# Nanobody designs against a sigma-70 region 2 domain

The nanobody covered a mostly helical surface on an RNA polymerase sigma-70 region 2 domain-containing protein from Sphingobacteriia. This surface combined exposed hydrophobic side chains with polar and charged neighbours.

Target sequence: MKEFEKYTDGEVIQKVVKGETKLFEIIIRRYNPFLYKIGRSYNYKHEDTQDLMQDTFIDVFIGLPKFENRSTLKTWIIKIMLNNCYKMQQKWSAKV

Starting nanobody: EVQLVESGGGLVQAGGSLRLSCAASGSISPFYLARWYRQAPGKQRELVASILLDIVIKYVDSVKGRFTISRDNAENTLYLQMNSLKPEDTAVYYCWDLYDLERGDYYWGQGTQVTVSS

Here is the predicted structure of the unmutated complex.
């Protein structure tokens, strides 16, 4: 079992919020594959999918102190990614 | 009482390069989530680049491939390498650092002028 896989999402959140910010890499590694699949499911190209994933992880990092555990962290991150994907679609529609 | 001090701005010809630096006055700001912004005359301040943990890096489209954000934890310094500069890059450049994630505290630098002549 790899060392970083021993931490629960809740443990990582608490540590990151309290200043152990390097541990946020655990969240990135856990959720990259899920976010990538979401972006590709919207038919975004690889590069646009990566841009959306980057935006999503920055949004998650900033929002961690206000995460209320009303859902799993996974569900919350996916909702942020879906919202970012939706916003990009609206930008494409407005350009026509 | 944290201060961010930018340096490395100046006058440069189009096609030239500059490297901006942003030093934190304290030893406790590691630049985990940090950004460069710029403000051209008569325009609103806009995001140029973000860096999170050297892993998540985002640029505004107009600078992709030309600008590189980076940080040096040992020197507590944030950098912006600007290559292939264009007159449209003329602006005051500001660094920004999220100082305390839990409190949402952040700091702005005082800014450094970059002027690109044709």
């Amino acid at each position: 079992m790899k060392e970083f896989e021993k931490y629960t999402d809740g443990e990582v959140i608490q540590k990151v919020v309290k200043g152990e910010t390097k541990l946020f890499e655990i969240i990135i590694r856990r959720y990259n594959p899920f976010l990538y699949k979401i972006g590709r499911s919207y038919n975004y190209k690889h590069e646009d999918t990566q841009d959306l994933m980057q935006d999503t992880f920055i949004d998650v990092f900033i929002g961690l102190p206000k995460f209320e555990n009303r859902s799993t962290l996974k569900t919350w991150i996916i909702k942020i990614m879906l919202n970012n994907c939706y916003k990009m679609q609206q930008k494409w529609s407005a350009k026509v | 009482e944290v201060q961010l001090v930018e340096s490395g701005g100046g006058l440069v010809q189009a096609g030239g390069s500059l490297r901006l630096s942003c030093a934190a006055s304290g030893s406790i700001s590691p630049f985990y989530l940090a950004r460069w912004y710029r403000q051209a005359p008569g325009k609103q301040r806009e995001l140029v680049a973000s860096i999170l943990l050297d892993i998540v890096i985002k640029y505004v489209d107009s600078v992709k491939g030309r600008f590189t954000i980076s940080r040096d934890n040992a020197e507590n310094t944030l950098y912006l390498q600007m290559n292939s500069l264009k007159p449209e890059d003329t602006a005051v450049y500001y660094c920004w650092d999220l100082y305390d994630l839990e409190r949402g505290d952040y700091y702005w630098g005082q800014g450094t002028q970059v002027t690109v002549s044709s």

All structures were computed, and every change in binding described here is a prediction, not a measurement. Numbering is sequential along each chain and follows no antibody scheme. Each design was made from, and compared with, the best one so far, called the template.

## Design 1: S29N and K58R

With S29N in CDR1 and K58R in CDR2, the modelled interface improved. Neither residue at position 29 made steady contact with the target. K58 had formed a salt bridge with target D55, whereas R58 paired with both D51 and D55. Arginine's broad guanidinium group probably suited these neighbouring carboxylates, although the change was not tested alone. Both changes entered the template.

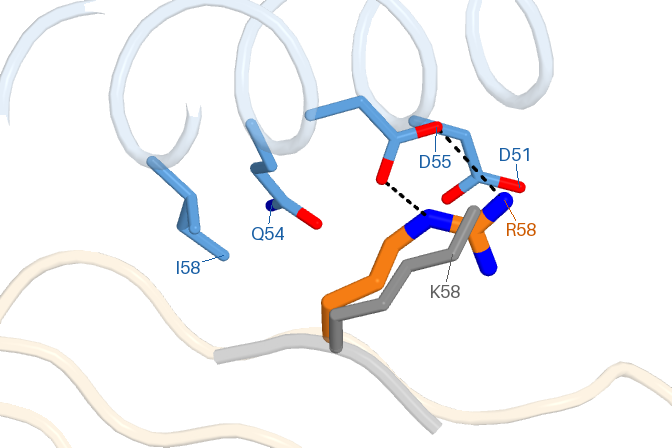
K58R beside target D51, Q54, D55 and I58, with the old side chain gray, the new one orange and target residues blue. Each close-up shows one of several predicted models, with close polar atoms joined by dashes; some don't hold up in repeat predictions, and the text doesn't count them.

## Design 2: L52F and L101I

L52F in CDR2 and L101I in CDR3 were predicted to weaken binding greatly. In the template, L52 lay against target F24, I58 and F61, and L101 against target V16, F61, I62 and P65. The variant could not be placed reliably. Both replacements were hydrophobic, so shape may have mattered here. Neither was kept.

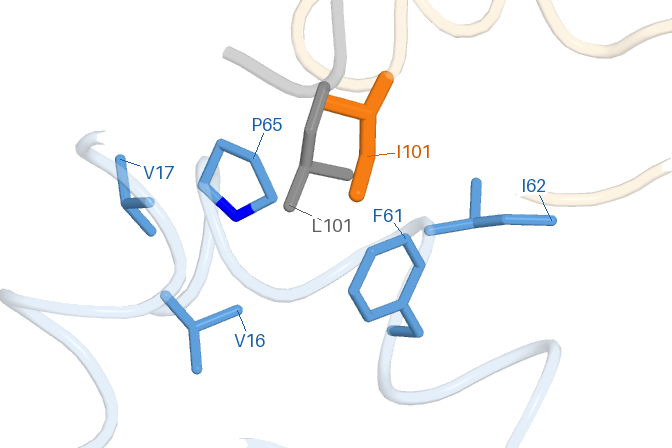
L101I with target V16, V17, F61, I62 and P65.

## Design 3: Y32E and L52Y

Pairing Y32E in CDR1 with L52Y left predicted affinity far lower. Y32 had rested on target T21 and F61, but the nanobody now sat differently, with E32 grazing target K74 and Y52 against target T75, I78 and L82. A new charge and a larger, more polar ring may have fitted the original patch poorly. The template stood.

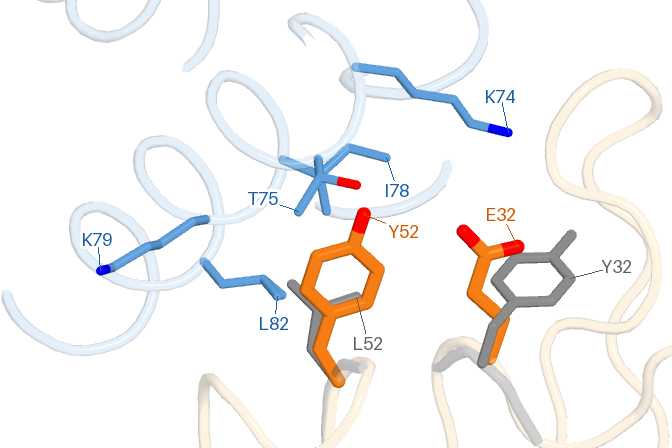
L52Y and Y32E near target K74, T75, I78, K79 and L82, with the old binder laid onto the new pose.

## Design 4: Y32E and L98S

Y32E, this time with L98S in CDR3, came out behind in the prediction. E32 hydrogen-bonded to target T21 but lacked the tyrosine's contact with F61, and S98 lost the leucine's light touch on that same ring. Binder L53 also left target K22 and F24, and binder L101 left target V16. The new bond apparently did not repay the lost packing, and both changes were dropped.

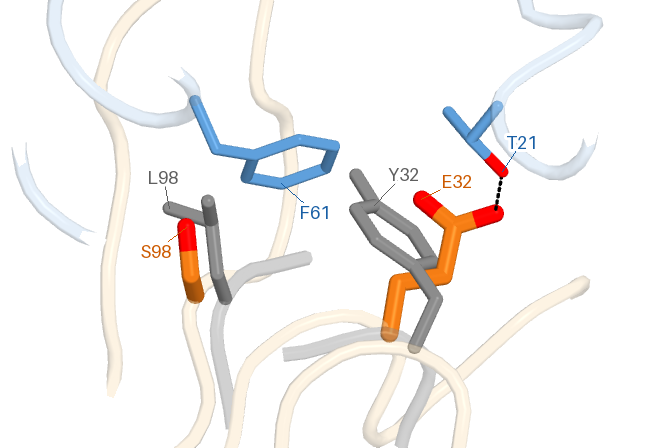
Y32E and L98S with target T21 and F61.

## Design 5: L53G and E102A

L53G in CDR2 and E102A in CDR3 were predicted to boost binding. G53 gave up the leucine's contacts with target T21, K22 and F24. E102 had lain against target V17, while A102 only brushed V17 and P65. Meanwhile, binder Y32 gained a hydrogen bond to the backbone of target T21 and contact with K22. Trimming may have let the tyrosine settle closer, and this design became the template.

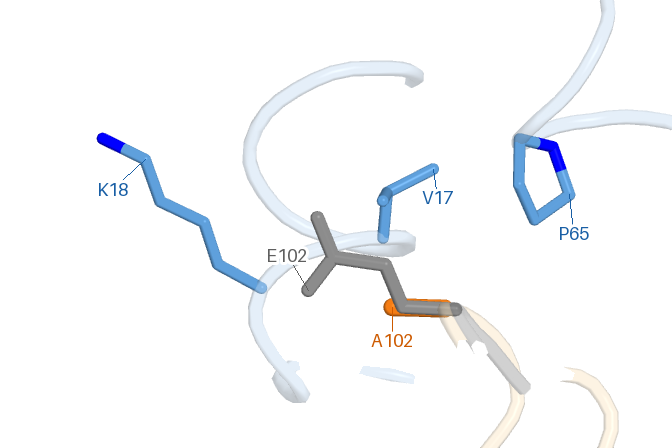
E102A with target V17, K18 and P65.

## Design 6: L52F and I55G

The modelled interface deteriorated sharply with L52F and I55G, both in CDR2. F52 retained the leucine's partners and added target F57, but G55 lost the isoleucine's contact with target E25. Binder V56 also parted from target I58, and binder R58 lost its packing against target D55. A bulkier ring and a more flexible loop may have unsettled CDR2. The pair was discarded.

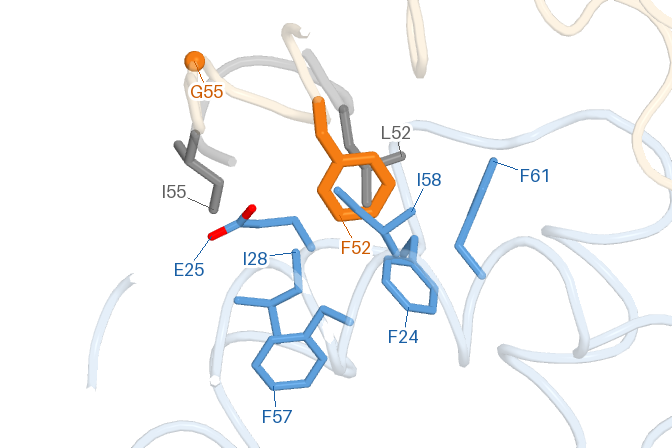
L52F and I55G with target F24, E25, I28, F57, I58 and F61.

## Design 7: D54I and L101R

Predicted affinity was much lower with D54I in CDR2 and L101R. D54 had made no steady contact, whereas the backbone of I54 hydrogen-bonded to target E25. R101 bonded to the backbone of target V16 but lost the leucine's packing against V16 and I62. Hydrogen bonds also appeared elsewhere, yet seemingly could not offset a charge in this hydrophobic spot. The template was retained.

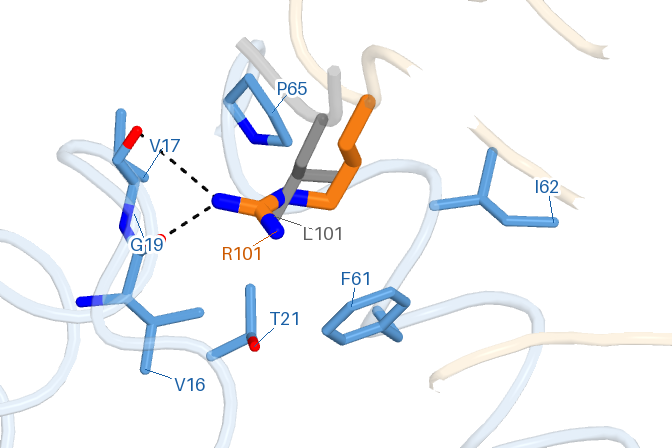
L101R with target V16, V17, G19, T21, F61, I62 and P65.

## Design 8: Y32R and L33F

Two CDR1 changes, Y32R and L33F, came out far behind in the prediction. Y32 had contacted target T21, K22 and F61, and L33 had covered target I58, F61 and I62. The nanobody adopted another pose, with R32 forming salt bridges to target E47 and D51, and F33 lying on target E25 and I28. These contacts appeared to be poor substitutes, and neither change was kept.

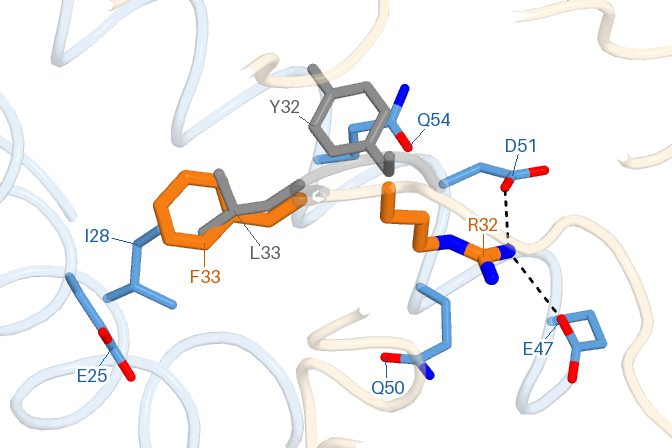
Y32R and L33F near target E25, I28, E47, Q50, D51 and Q54, with the old binder laid onto the new pose.

## Design 9: Y32P and L101A

Y32P with L101A was predicted to diminish binding severely, and no dependable pose emerged. Proline could have distorted CDR1, while alanine was probably too short to span target V16, F61, I62 and P65 as leucine had. Both were set aside.

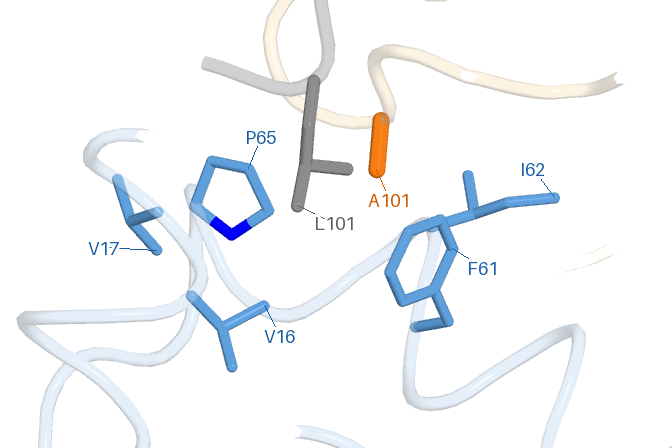
L101A with target V16, V17, F61, I62 and P65.

## Design 10: R58K and L98F

Under R58K and L98F, the modelled interface deteriorated. K58 held the salt bridge to target D55 but lost the one to D51. At position 98, leucine's contact with target F61 gave way to phenylalanine's with I62, and some contacts formed elsewhere. The result agreed with a preference for arginine at 58, though L98F could have contributed. The template stayed.

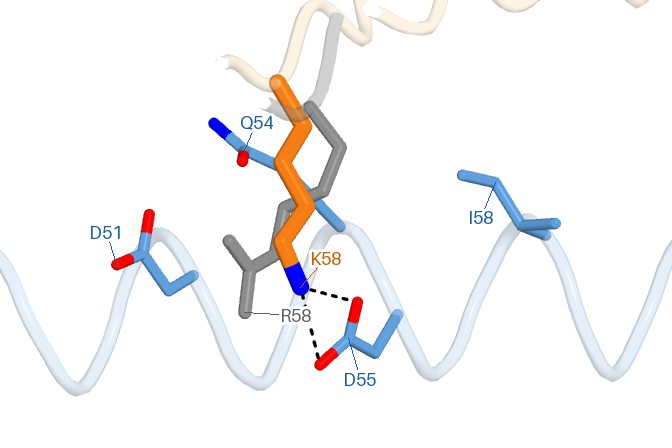
R58K with target D51, Q54, D55 and I58.

## Design 11: Y32I and R35Y

Y32I and R35Y, both in CDR1, gave a far lower predicted affinity. Isoleucine replaced the tyrosine that bonded to target T21, and tyrosine replaced an arginine that had only skimmed target I58 and I62. The variant's placement was too uncertain for contacts to explain the loss, and it was not carried forward.

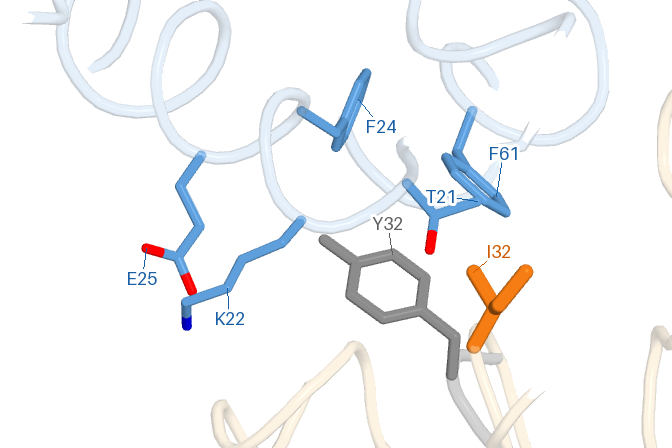
Y32I with target T21, K22, F24, E25 and F61, the variant laid onto the earlier design's pose.

## Design 12: Y32W and L33W

Introducing Y32W and L33W was predicted to weaken binding drastically. No trustworthy pose was found. Adjacent tryptophans may have been too bulky for the space around target F61, which both original residues had touched. The template was unchanged.

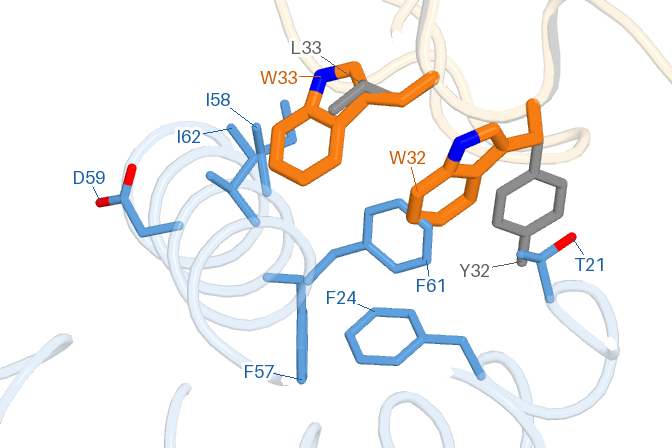
Y32W and L33W with target T21, F24, F57, I58, D59, F61 and I62, the variant laid onto the earlier design's pose.

## Design 13: L33M and I57L

The design carrying L33M and, in CDR2, I57L fell far behind in the prediction and had no reliable placement. I57 had scarcely reached target Q54, whereas L33 had sat on target I58, F61 and I62. Losing leucine's branched shape at 33 was therefore a plausible but unproven cause. Both changes were dropped.

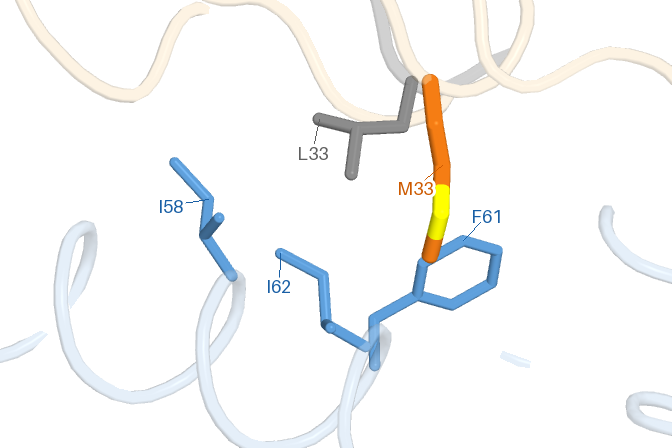
L33M with target I58, F61 and I62, the variant laid onto the earlier design's pose.

## Design 14: Y32N and I57R

Y32N together with I57R was predicted to strengthen binding. N32 hydrogen-bonded to target T21, as the tyrosine had, but gave up the ring's packing against T21, K22 and F61. R57, like the isoleucine, only grazed target Q54. These contacts did not explain the gain. Both changes joined the template.

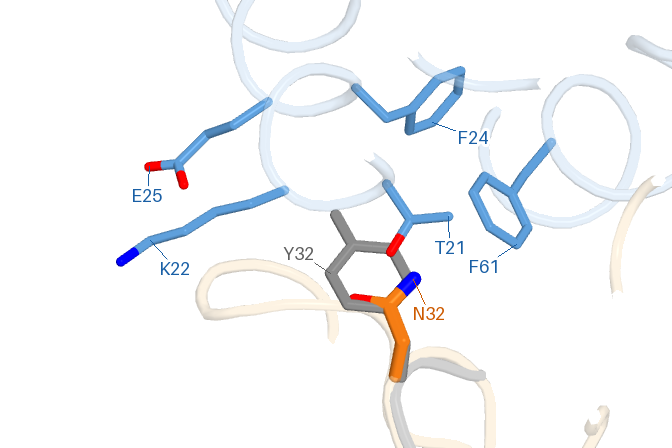
Y32N with target T21, K22, F24, E25 and F61.

## Design 15: V56M and L101N

Predicted affinity dropped steeply with V56M in CDR2 and L101N. M56 stayed on target Q54 but exchanged the valine's contact with I58 for I28 and F57. N101 hydrogen-bonded to the backbone of target F61 and lost the leucine's hold on V16 and I62. As with R101, a polar group seemed a poor trade for hydrophobic coverage. Neither change was adopted.

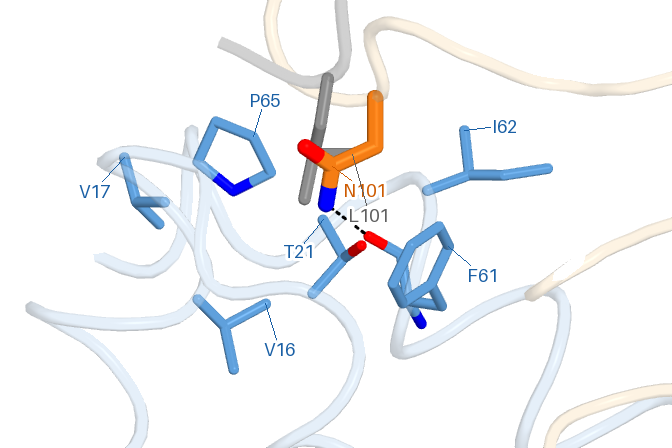
L101N with target V16, V17, T21, F61, I62 and P65.

## Design 16: N29S and N32Y

The reversions N29S and N32Y left predicted affinity about level. S29 lost a faint contact with target G19, while Y32 regained its bond to the backbone of target T21 and its packing against T21, K22 and F61. This hinted that I57R had supplied the gain in design 14, though it was never isolated. The template remained in place.

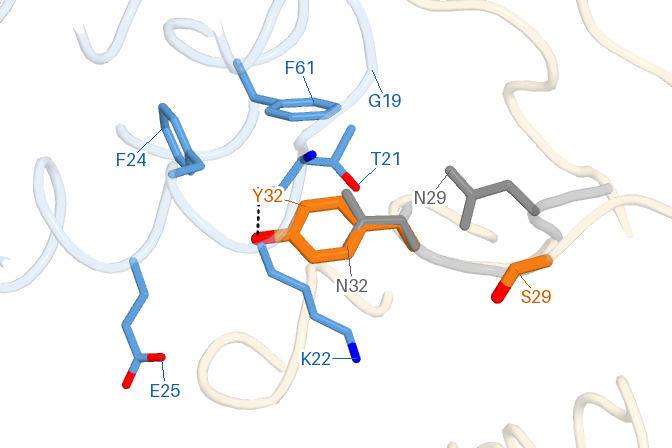
N32Y and N29S with target G19, T21, K22, F24, E25 and F61.

## What the predictions favored

Design 14 was the best overall, carrying S29N, Y32N, L53G, I57R, K58R and E102A. Its interface was confidently modelled, and it came out far ahead of the start in the prediction.

Final nanobody: EVQLVESGGGLVQAGGSLRLSCAASGSINPFNLARWYRQAPGKQRELVASILGDIVRRYVDSVKGRFTISRDNAENTLYLQMNSLKPEDTAVYYCWDLYDLARGDYYWGQGTQVTVSS

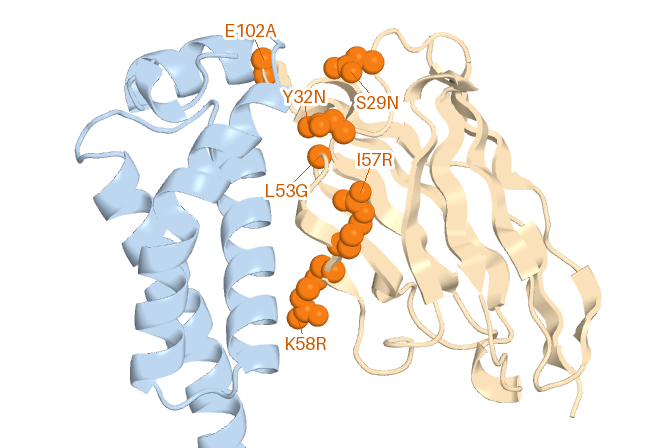
The whole final complex, with the target pale blue, the binder pale orange and side chains that differ from the start as orange spheres.

The predictions favored leucines at binder positions 33, 52 and 101, converging on target F61 and covering V16, F24, I58, I62 and P65 around it. Aliphatic side chains at binder 55 and 56 extended the packing, with I55 on target E25, I28 and R29, and V56 on target Q54 and I58.

At the acidic edge, arginine at binder 58 was favored for reaching both target D51 and D55, supported by a salt bridge from framework K64 to D51. Binder 32 accommodated asparagine or tyrosine, each hydrogen-bonding to target T21. Small residues suited binder 53 and 102, and arginine suited 57, although no contact explained its value.

Because changes came in pairs, the warnings about single positions remain inferences. The predictions argued against aromatics at binder 33 or 52, glycine at 55, and polar, shortened or differently branched side chains at 101. Above all, they disfavored giving up the leucine packing around target F61, even for new hydrogen bonds or salt bridges.